Interviewer: The target is a DUF302 domain-containing protein from Lactococcus.

Target sequence: MQETVCSELNNQMTQLDFILANFSESREYLEDGYYRVQDFGDGSYELEFSVAGYCGTFDSHPAIKFRMDAETKAVTFLLYRDMVASPIQFFKPETKKDQAFVQERFEQLLAKFYQAKHAN

Starting minibinder: SRRRVRRYFRKYRRLFRRLVRQYYRNGGRLNFRNAFPADLDMSPEDKEFLYALFIRLYELQEAGDEEALERLIDQIAAFVN

Backbone model:
């Protein structure tokens, strides 16, 4: 039980380390849309997958802003955005239910970023 | 332009009045959880404008810039009241 939880956390950290090293703040088109990682310099980051929007804009689908503790590597979610969803999703996950939802979407987004660079 | 912005706020008057009311009812804070109701019919252009505005409101609130946040809310209120 505890070993399984530690292994899953290590996998998330390994994927995140790879993504932070292999994506930039410039949106990069990869097969199905645009991928961007922003480092805000204060321990917070944003992973964004987006598709082309109205008149040269980019519609997040999703973008997840989070803070990572420098010592524990624990992730705290700051903002979830999905402009393609109906209705549009834009919220700070404060309840346990919202945090669980964003955690699941974060894992999916990490896998999506990771796969996008490993598809070749 | 200011005229285009004014027309936009008036087009979605009920949404923005609710936003302004929430701000004051909550003691100067916004909760964005249900800002985009499922039955809201918006053009793609209007969605982009509203989305950019919500990002700005979020940024001001997270920075703790209470004066700038209130100023923006009061400007919205002036357009929709």
């Amino acid at each position: 039980m505890q070993e399984t939880v530690c292994s899953e956390l290590n996998n998330q950290m390994t994927q995140l380390d790879f993504i932070l090293a292999n994506f930039s703040e410039s949106r990069e088109y990869l097969e199905d849309g645009y991928y961007r990682v922003q480092d805000f310099g204060d321990g917070s980051y944003e992973l964004e997958f987006s598709v082309a929007g109205y008149c040269g804009t980019f519609d997040s689908h999703p973008a997840i802003k989070f803070r990572m503790d420098a010592e524990t590597k624990a992730v705290t979610f700051l903002l979830y955005r999905d402009m393609v969803a109906s209705p549009i999703q834009f919220f700070k996950p404060e309840t346990k239910k919202d945090q669980a939802f964003v955690q699941e979407r974060f894992e999916q987004l990490l896998a999506k970023f990771y796969q996008a660079k490993h598809a070749n | 332009s200011r005229r285009r912005v004014r027309r936009y706020f008036r087009k979605y008057r009920r949404l923005f009045r609710r936003l302004v009311r929430q701000y004051y009812r909550n003691g100067g804070r916004l909760n964005f959880r249900n800002a985009f109701p499922a039955d809201l019919d918006m053009s793609p252009e209007d969605k982009e404008f509203l989305y950019a505005l919500f990002i700005r409101l979020y940024e001001l609130q997270e920075a703790g810039d209470e004066e700038a946040l209130e100023r923006l809310i009061d400007q919205i209120a002036a357009f929709v009241n």

Designer: Every structure and every change in binding here is a computed judgment of a predicted interface, not a measurement.

Interviewer: Is binding impaired by changing the binder's Glu62 to Ala?

Designer: Yes, severely, in the prediction. Glu62, on helix 3, forms a salt bridge with the target's Lys92, which alanine cannot do. That loss may be the cause, though the mutant can't be placed reliably on the target. The starting design remains our reference, the best so far.

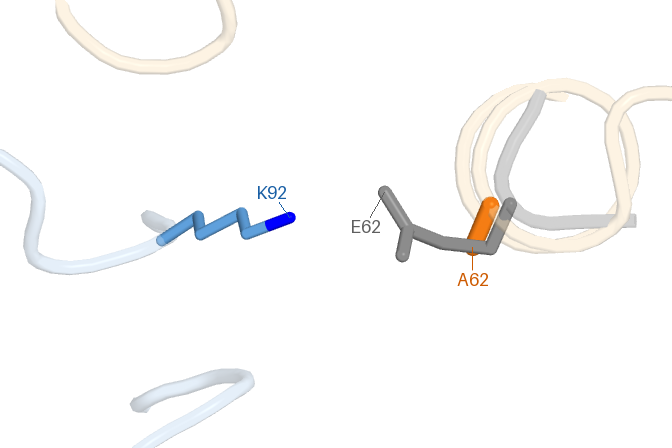
Glu62 to Ala, overlaid on the earlier pose near target Lys92, with the old side chain gray, the new one orange and target residues blue. In every panel, a dashed line is a polar contact in that particular model; the description keeps to bonds found in a majority of the models.

Interviewer: True or false: the Lys47 to Gln mutant binds less tightly than the reference.

Designer: True, it is predicted to bind far less tightly. Lys47, on helix 3, rests against the target's Ile88. Glutamine is shorter and uncharged, but without a trustworthy model of this complex, I can't say which difference matters.

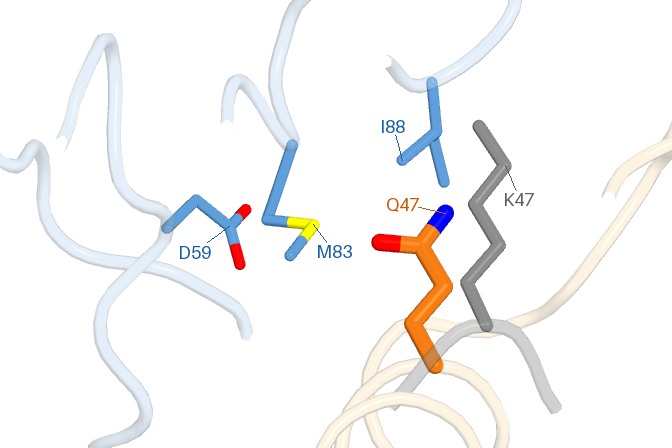
Lys47 to Gln, with target Asp59, Met83 and Ile88.

Interviewer: How would you describe the impact of Asp41 to Glu?

Designer: Most likely negligible, as computed. This binder loop position makes no lasting contact with the target with either residue, and the charge is unchanged. The reference keeps Asp41.

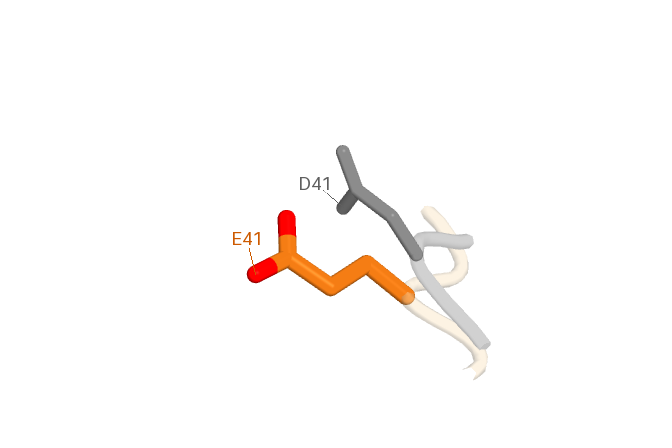
Asp41 to Glu, with no target residue near enough to show.

Interviewer: Is binding impaired by combining Tyr8 to Phe, Phe54 to Leu and Phe79 to Tyr?

Designer: Not at all; predicted binding is enhanced, and this mutant becomes the reference. On helix 3, Leu54 keeps the hydrophobic contact that phenylalanine makes with the target's Phe90. Binder positions 8 and 79, on helices 1 and 4, have no stable target contact before or after. The contacts don't explain the gain, and no single replacement can take the credit.

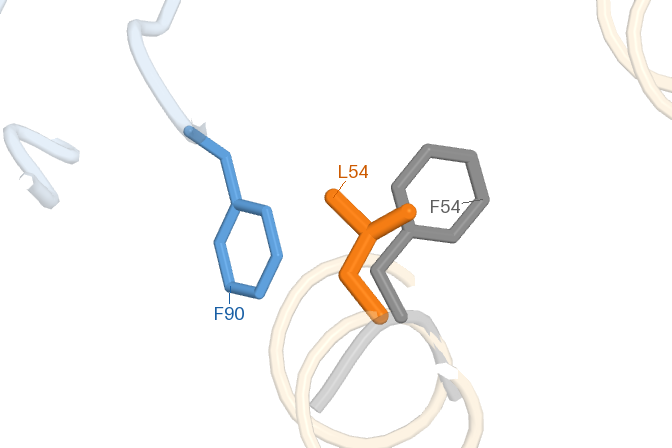
Phe54 to Leu, with target Phe90.

Interviewer: True or false: adding Tyr51 to Gln loosens binding.

Designer: False; modelled binding is tighter, so Gln51 joins the reference. In the preceding design, this helix 3 tyrosine lies against the target's Arg81, Met83 and Phe90. Glutamine keeps the Met83 contact and hydrogen-bonds to target Ser60 and Arg81, suggesting that a slim, polar side chain suits the site. Elsewhere, the backbone of binder Ala38 gains a hydrogen bond to target Ser86. Binder Glu48 loses its hydrogen bond to target Thr57, but also escapes the like charge of target Asp59.

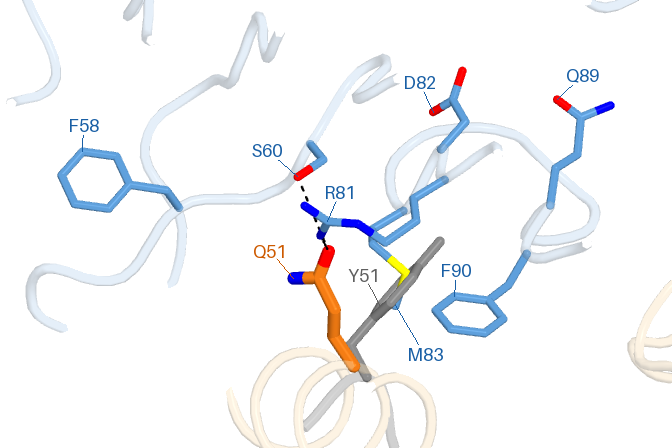
Tyr51 to Gln, with target residues including Ser60, Arg81, Met83 and Phe90.

Interviewer: What is the impact of Ile55 to Gln?

Designer: Most likely negative, according to the prediction. Ile55, on helix 3, nestles against the target's Arg81 and Phe90, whereas glutamine only grazes them and neighboring Leu79. A polar amide probably fits that surface less well than a branched hydrocarbon does. Ile55 stays.

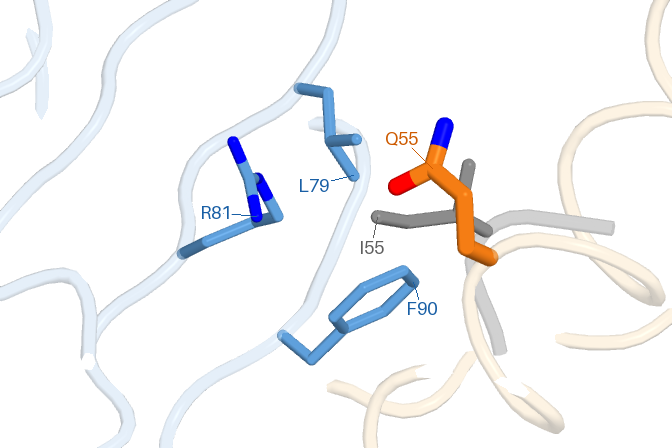
Ile55 to Gln, with target Leu79, Arg81 and Phe90.

Interviewer: Is binding impaired by Arg33 to Leu, Glu48 to Asp and Leu50 to Tyr together?

Designer: Yes, the computed loss is large. The binder's loop residue Arg33 touches target Phe91 and forms a salt bridge with target Asp98; leucine does neither. On helix 3, Asp48 still meets target Thr57 but sits near the negative charge of target Asp59, and Tyr50 loses leucine's faint contact with target Ile88. Binder Ala38, Lys47 and Gln51 also lose hydrogen bonds, although Phe36 and Gln51 gain packing. The blame can't be divided among the replacements, and none is kept.

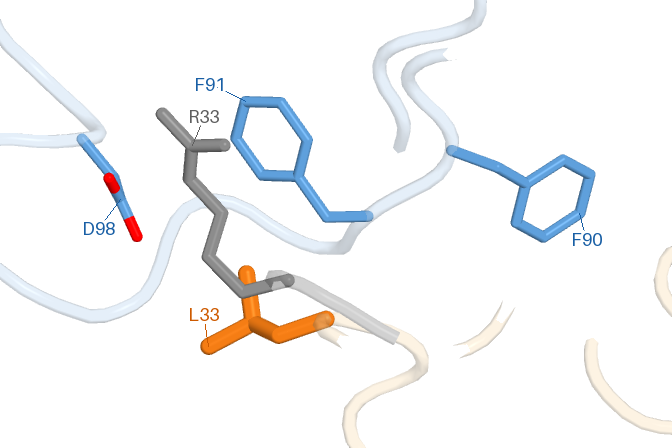
Arg33 to Leu, with target Phe90, Phe91 and Asp98.

Interviewer: True or false: a mutant with Phe16 to Ile, Gln51 to Tyr and Leu60 to Ala binds less tightly than the reference.

Designer: True, and by a wide predicted margin. Tyr51 hydrogen-bonds to target Ser60 and Arg81 here, so those bonds alone can't explain glutamine's advantage. Among other losses, binder Ala38 gives up its bond to target Ser86, and binder Ile55 its contact with Arg81. Positions 16 and 60, on the binder's helices 2 and 3, don't engage the target in either form, but shrinking them might disturb the binder's own fold.

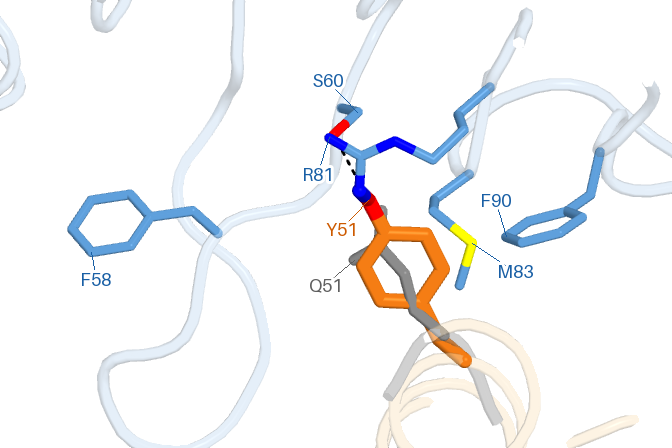
Gln51 to Tyr, with target Phe58, Ser60, Arg81, Met83 and Phe90.

Interviewer: How would you describe the impact of Arg33 to Gly?

Designer: Probably negligible, as modelled. Glycine gives up the salt bridge to target Asp98 and only brushes target Phe90 and Phe91. The binder also loses hydrogen bonds from Ala38 and Tyr58, and some packing from Glu62. The contacts don't explain why this costs so little, but the Asp98 salt bridge appears dispensable. The reference keeps Arg33.

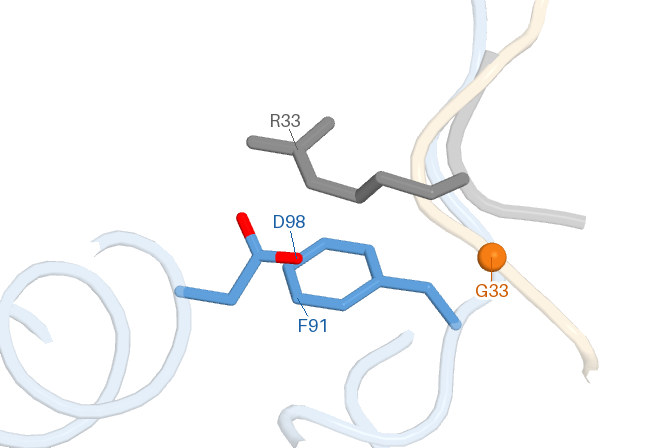
Arg33 to Gly, with target Phe91 and Asp98.

Interviewer: Does binding suffer with Phe32 to Ser, Arg33 to Val and Glu62 to Asp?

Designer: Yes, it is expected to suffer greatly. In the binder's loop, Phe32 leans on target Phe90, while serine just skims target Phe91. Val33 makes only glancing contact with those rings. Asp62 preserves the salt bridge to target Lys92, and binder Lys47 gains one to target Asp59, but binder Tyr58 loses its hydrogen bond. Since glycine is tolerated at 33, removing the Phe32 ring is a plausible cause, though it isn't isolated.

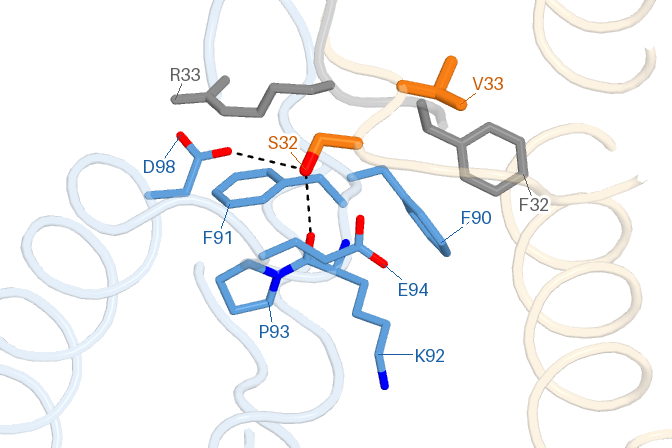
Arg33 to Val and Phe32 to Ser, with target residues including Phe90, Phe91, Lys92 and Asp98.

Interviewer: True or false: Lys47 to Trp, Glu48 to Gln and Tyr58 to Met together weaken binding.

Designer: True, predicted binding is much weaker. All three sit on helix 3. Trp47 trades lysine's hydrogen bond to the target's Met83 backbone for contact with target Ile88, while Gln48 adds hydrogen bonds to the target's Asp59 and Phe58 backbone. Met58 still reaches target Phe90, but loses tyrosine's contact with target Leu79 and its hydrogen bond to the target's Leu78 backbone. The new bonds apparently don't make up for the losses.

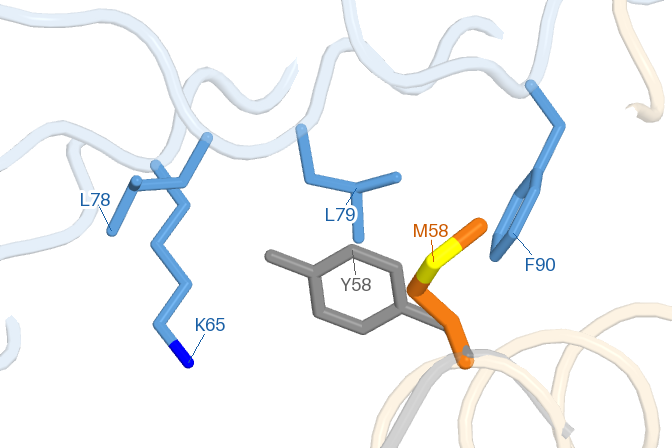
Tyr58 to Met, with target Lys65, Leu78, Leu79 and Phe90.

Interviewer: What impact does Tyr58 to Val have on its own?

Designer: Strongly negative, most likely, by the computation. Valine retains contact with target Phe90 but no longer meets Leu79 or bonds to the Leu78 backbone, and binder Glu62 loses its packing against target Lys92. The Arg33 to Gly mutant tolerates losing that same hydrogen bond, so I suspect the ring's reach and bulk matter beyond its hydroxyl.

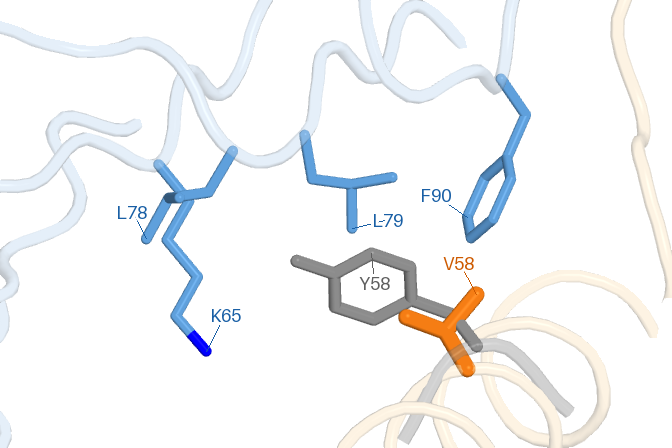
Tyr58 to Val, with target Lys65, Leu78, Leu79 and Phe90.

Interviewer: Is binding impaired by Arg33 to Ser, Ile55 to Asn and Tyr58 to Met?

Designer: Yes, heavily, in the prediction. No dependable bound arrangement emerges, so the new contacts are unknown. In the reference, Ile55 and Tyr58 both touch target Phe90, and Arg33 touches the adjacent Phe91. Stripping that cover would fit the setbacks from single replacements at 55 and 58, but that is an inference.

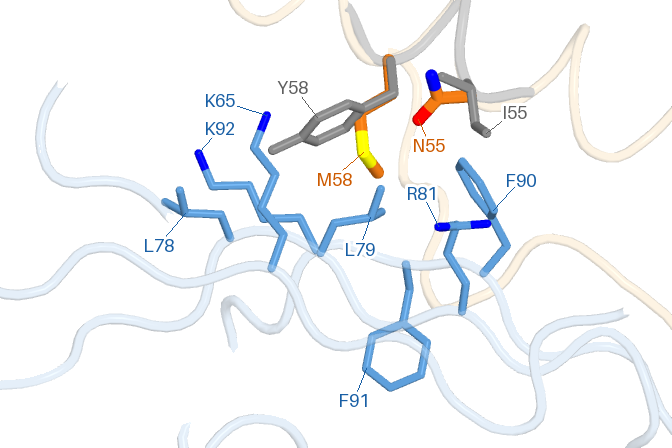
Tyr58 to Met and Ile55 to Asn, overlaid on the earlier pose, with target residues including Leu78, Leu79, Arg81 and Phe90.

Interviewer: True or false: the Gln51 to Ile mutant binds less tightly than the reference.

Designer: True, far less tightly, as modelled. Isoleucine keeps the contact with target Met83, but its side chain can't hydrogen-bond to target Ser60 or Arg81. Binder Ile55 also loses touch with Arg81, while binder Lys47 gains a salt bridge to target Asp59. Both glutamine and tyrosine can offer this site a polar group, which it seems to need.

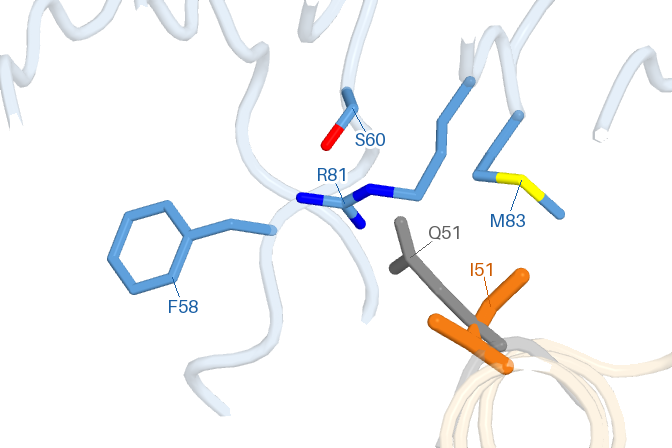
Gln51 to Ile, with target Phe58, Ser60, Arg81 and Met83.

Interviewer: How would you describe the impact of Arg33 to His?

Designer: Most likely negative, going by the prediction. Histidine still lies against target Phe91 and Asp98, with a hydrogen bond replacing the salt bridge. Lost charge can't be the whole story, because glycine is tolerated. The ring may sit awkwardly in the binder's loop, but the contacts don't settle it.

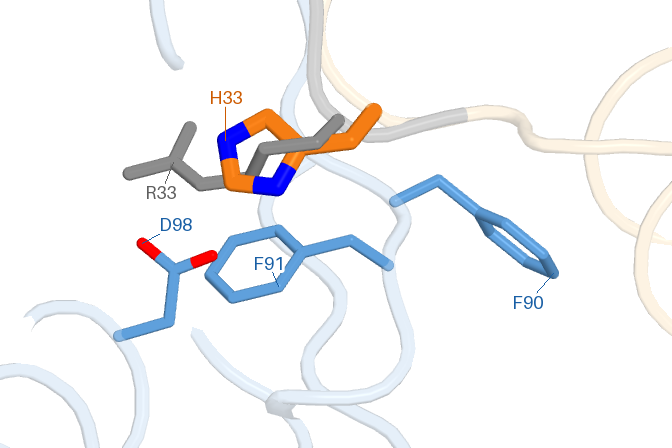
Arg33 to His, with target Phe90, Phe91 and Asp98.

Interviewer: Is binding impaired by Phe32 to Leu, Ala38 to Gln and Glu62 to Pro?

Designer: Yes, computed binding falls sharply. Leu32 still meets target Phe90, and Gln38 keeps the loop's backbone bond to target Ser86 while adding contact with Pro87 beside it. Binder Lys47 gains a salt bridge to target Asp59, but Pro62 loses hold of target Lys92. Proline can also distort a helix, making it the likeliest culprit, though this mutant can't prove that.

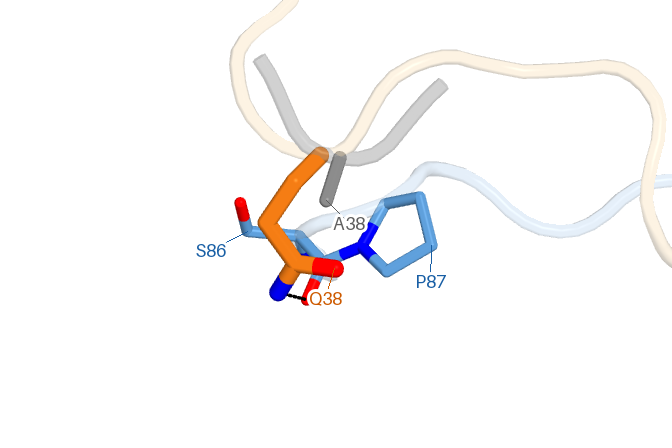
Ala38 to Gln, with target Ser86 and Pro87.

Interviewer: Which design ranks highest overall?

Designer: The one carrying Tyr8 to Phe, Tyr51 to Gln, Phe54 to Leu and Phe79 to Tyr. It is predicted to bind far better than the start, with a confidently modelled interface.

Its sequence: SRRRVRRFFRKYRRLFRRLVRQYYRNGGRLNFRNAFPADLDMSPEDKEFLQALLIRLYELQEAGDEEALERLIDQIAAYVN

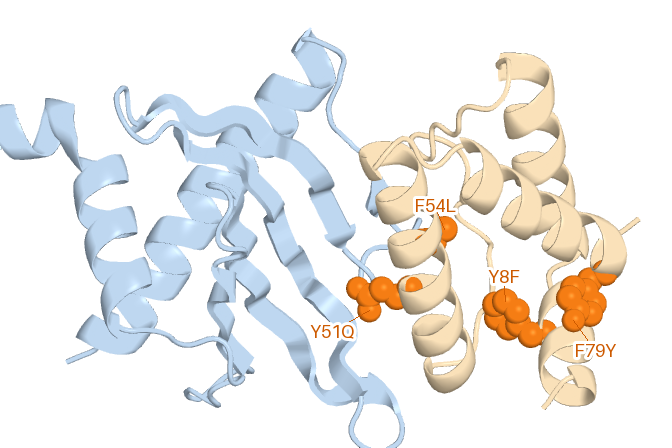
The whole final complex, with the target pale blue, the binder pale orange and side chains that differ from the start as orange spheres.

Interviewer: What does this target want from a binder?

Designer: The predictions favor hydrophobic cover around the target's Phe90, supplied by the binder's Phe32, Leu54, Ile55 and Tyr58. Single replacements support a nonpolar side chain at 55 and tyrosine at 58, where it also reaches target Leu78 and Leu79. At binder position 51, facing target Ser60 and Arg81, they favor polar glutamine over tyrosine, and strongly over isoleucine.

They also favor keeping the binder's Lys47 near target Met83, and its acidic Glu62 opposite target Lys92. Binder position 41 accepts glutamate, and 33 accepts glycine but fares worse with histidine. The replacements to avoid are glutamine at 47 or 55, a purely hydrophobic residue at 51, a small one at 58, and alanine or, probably, proline at 62.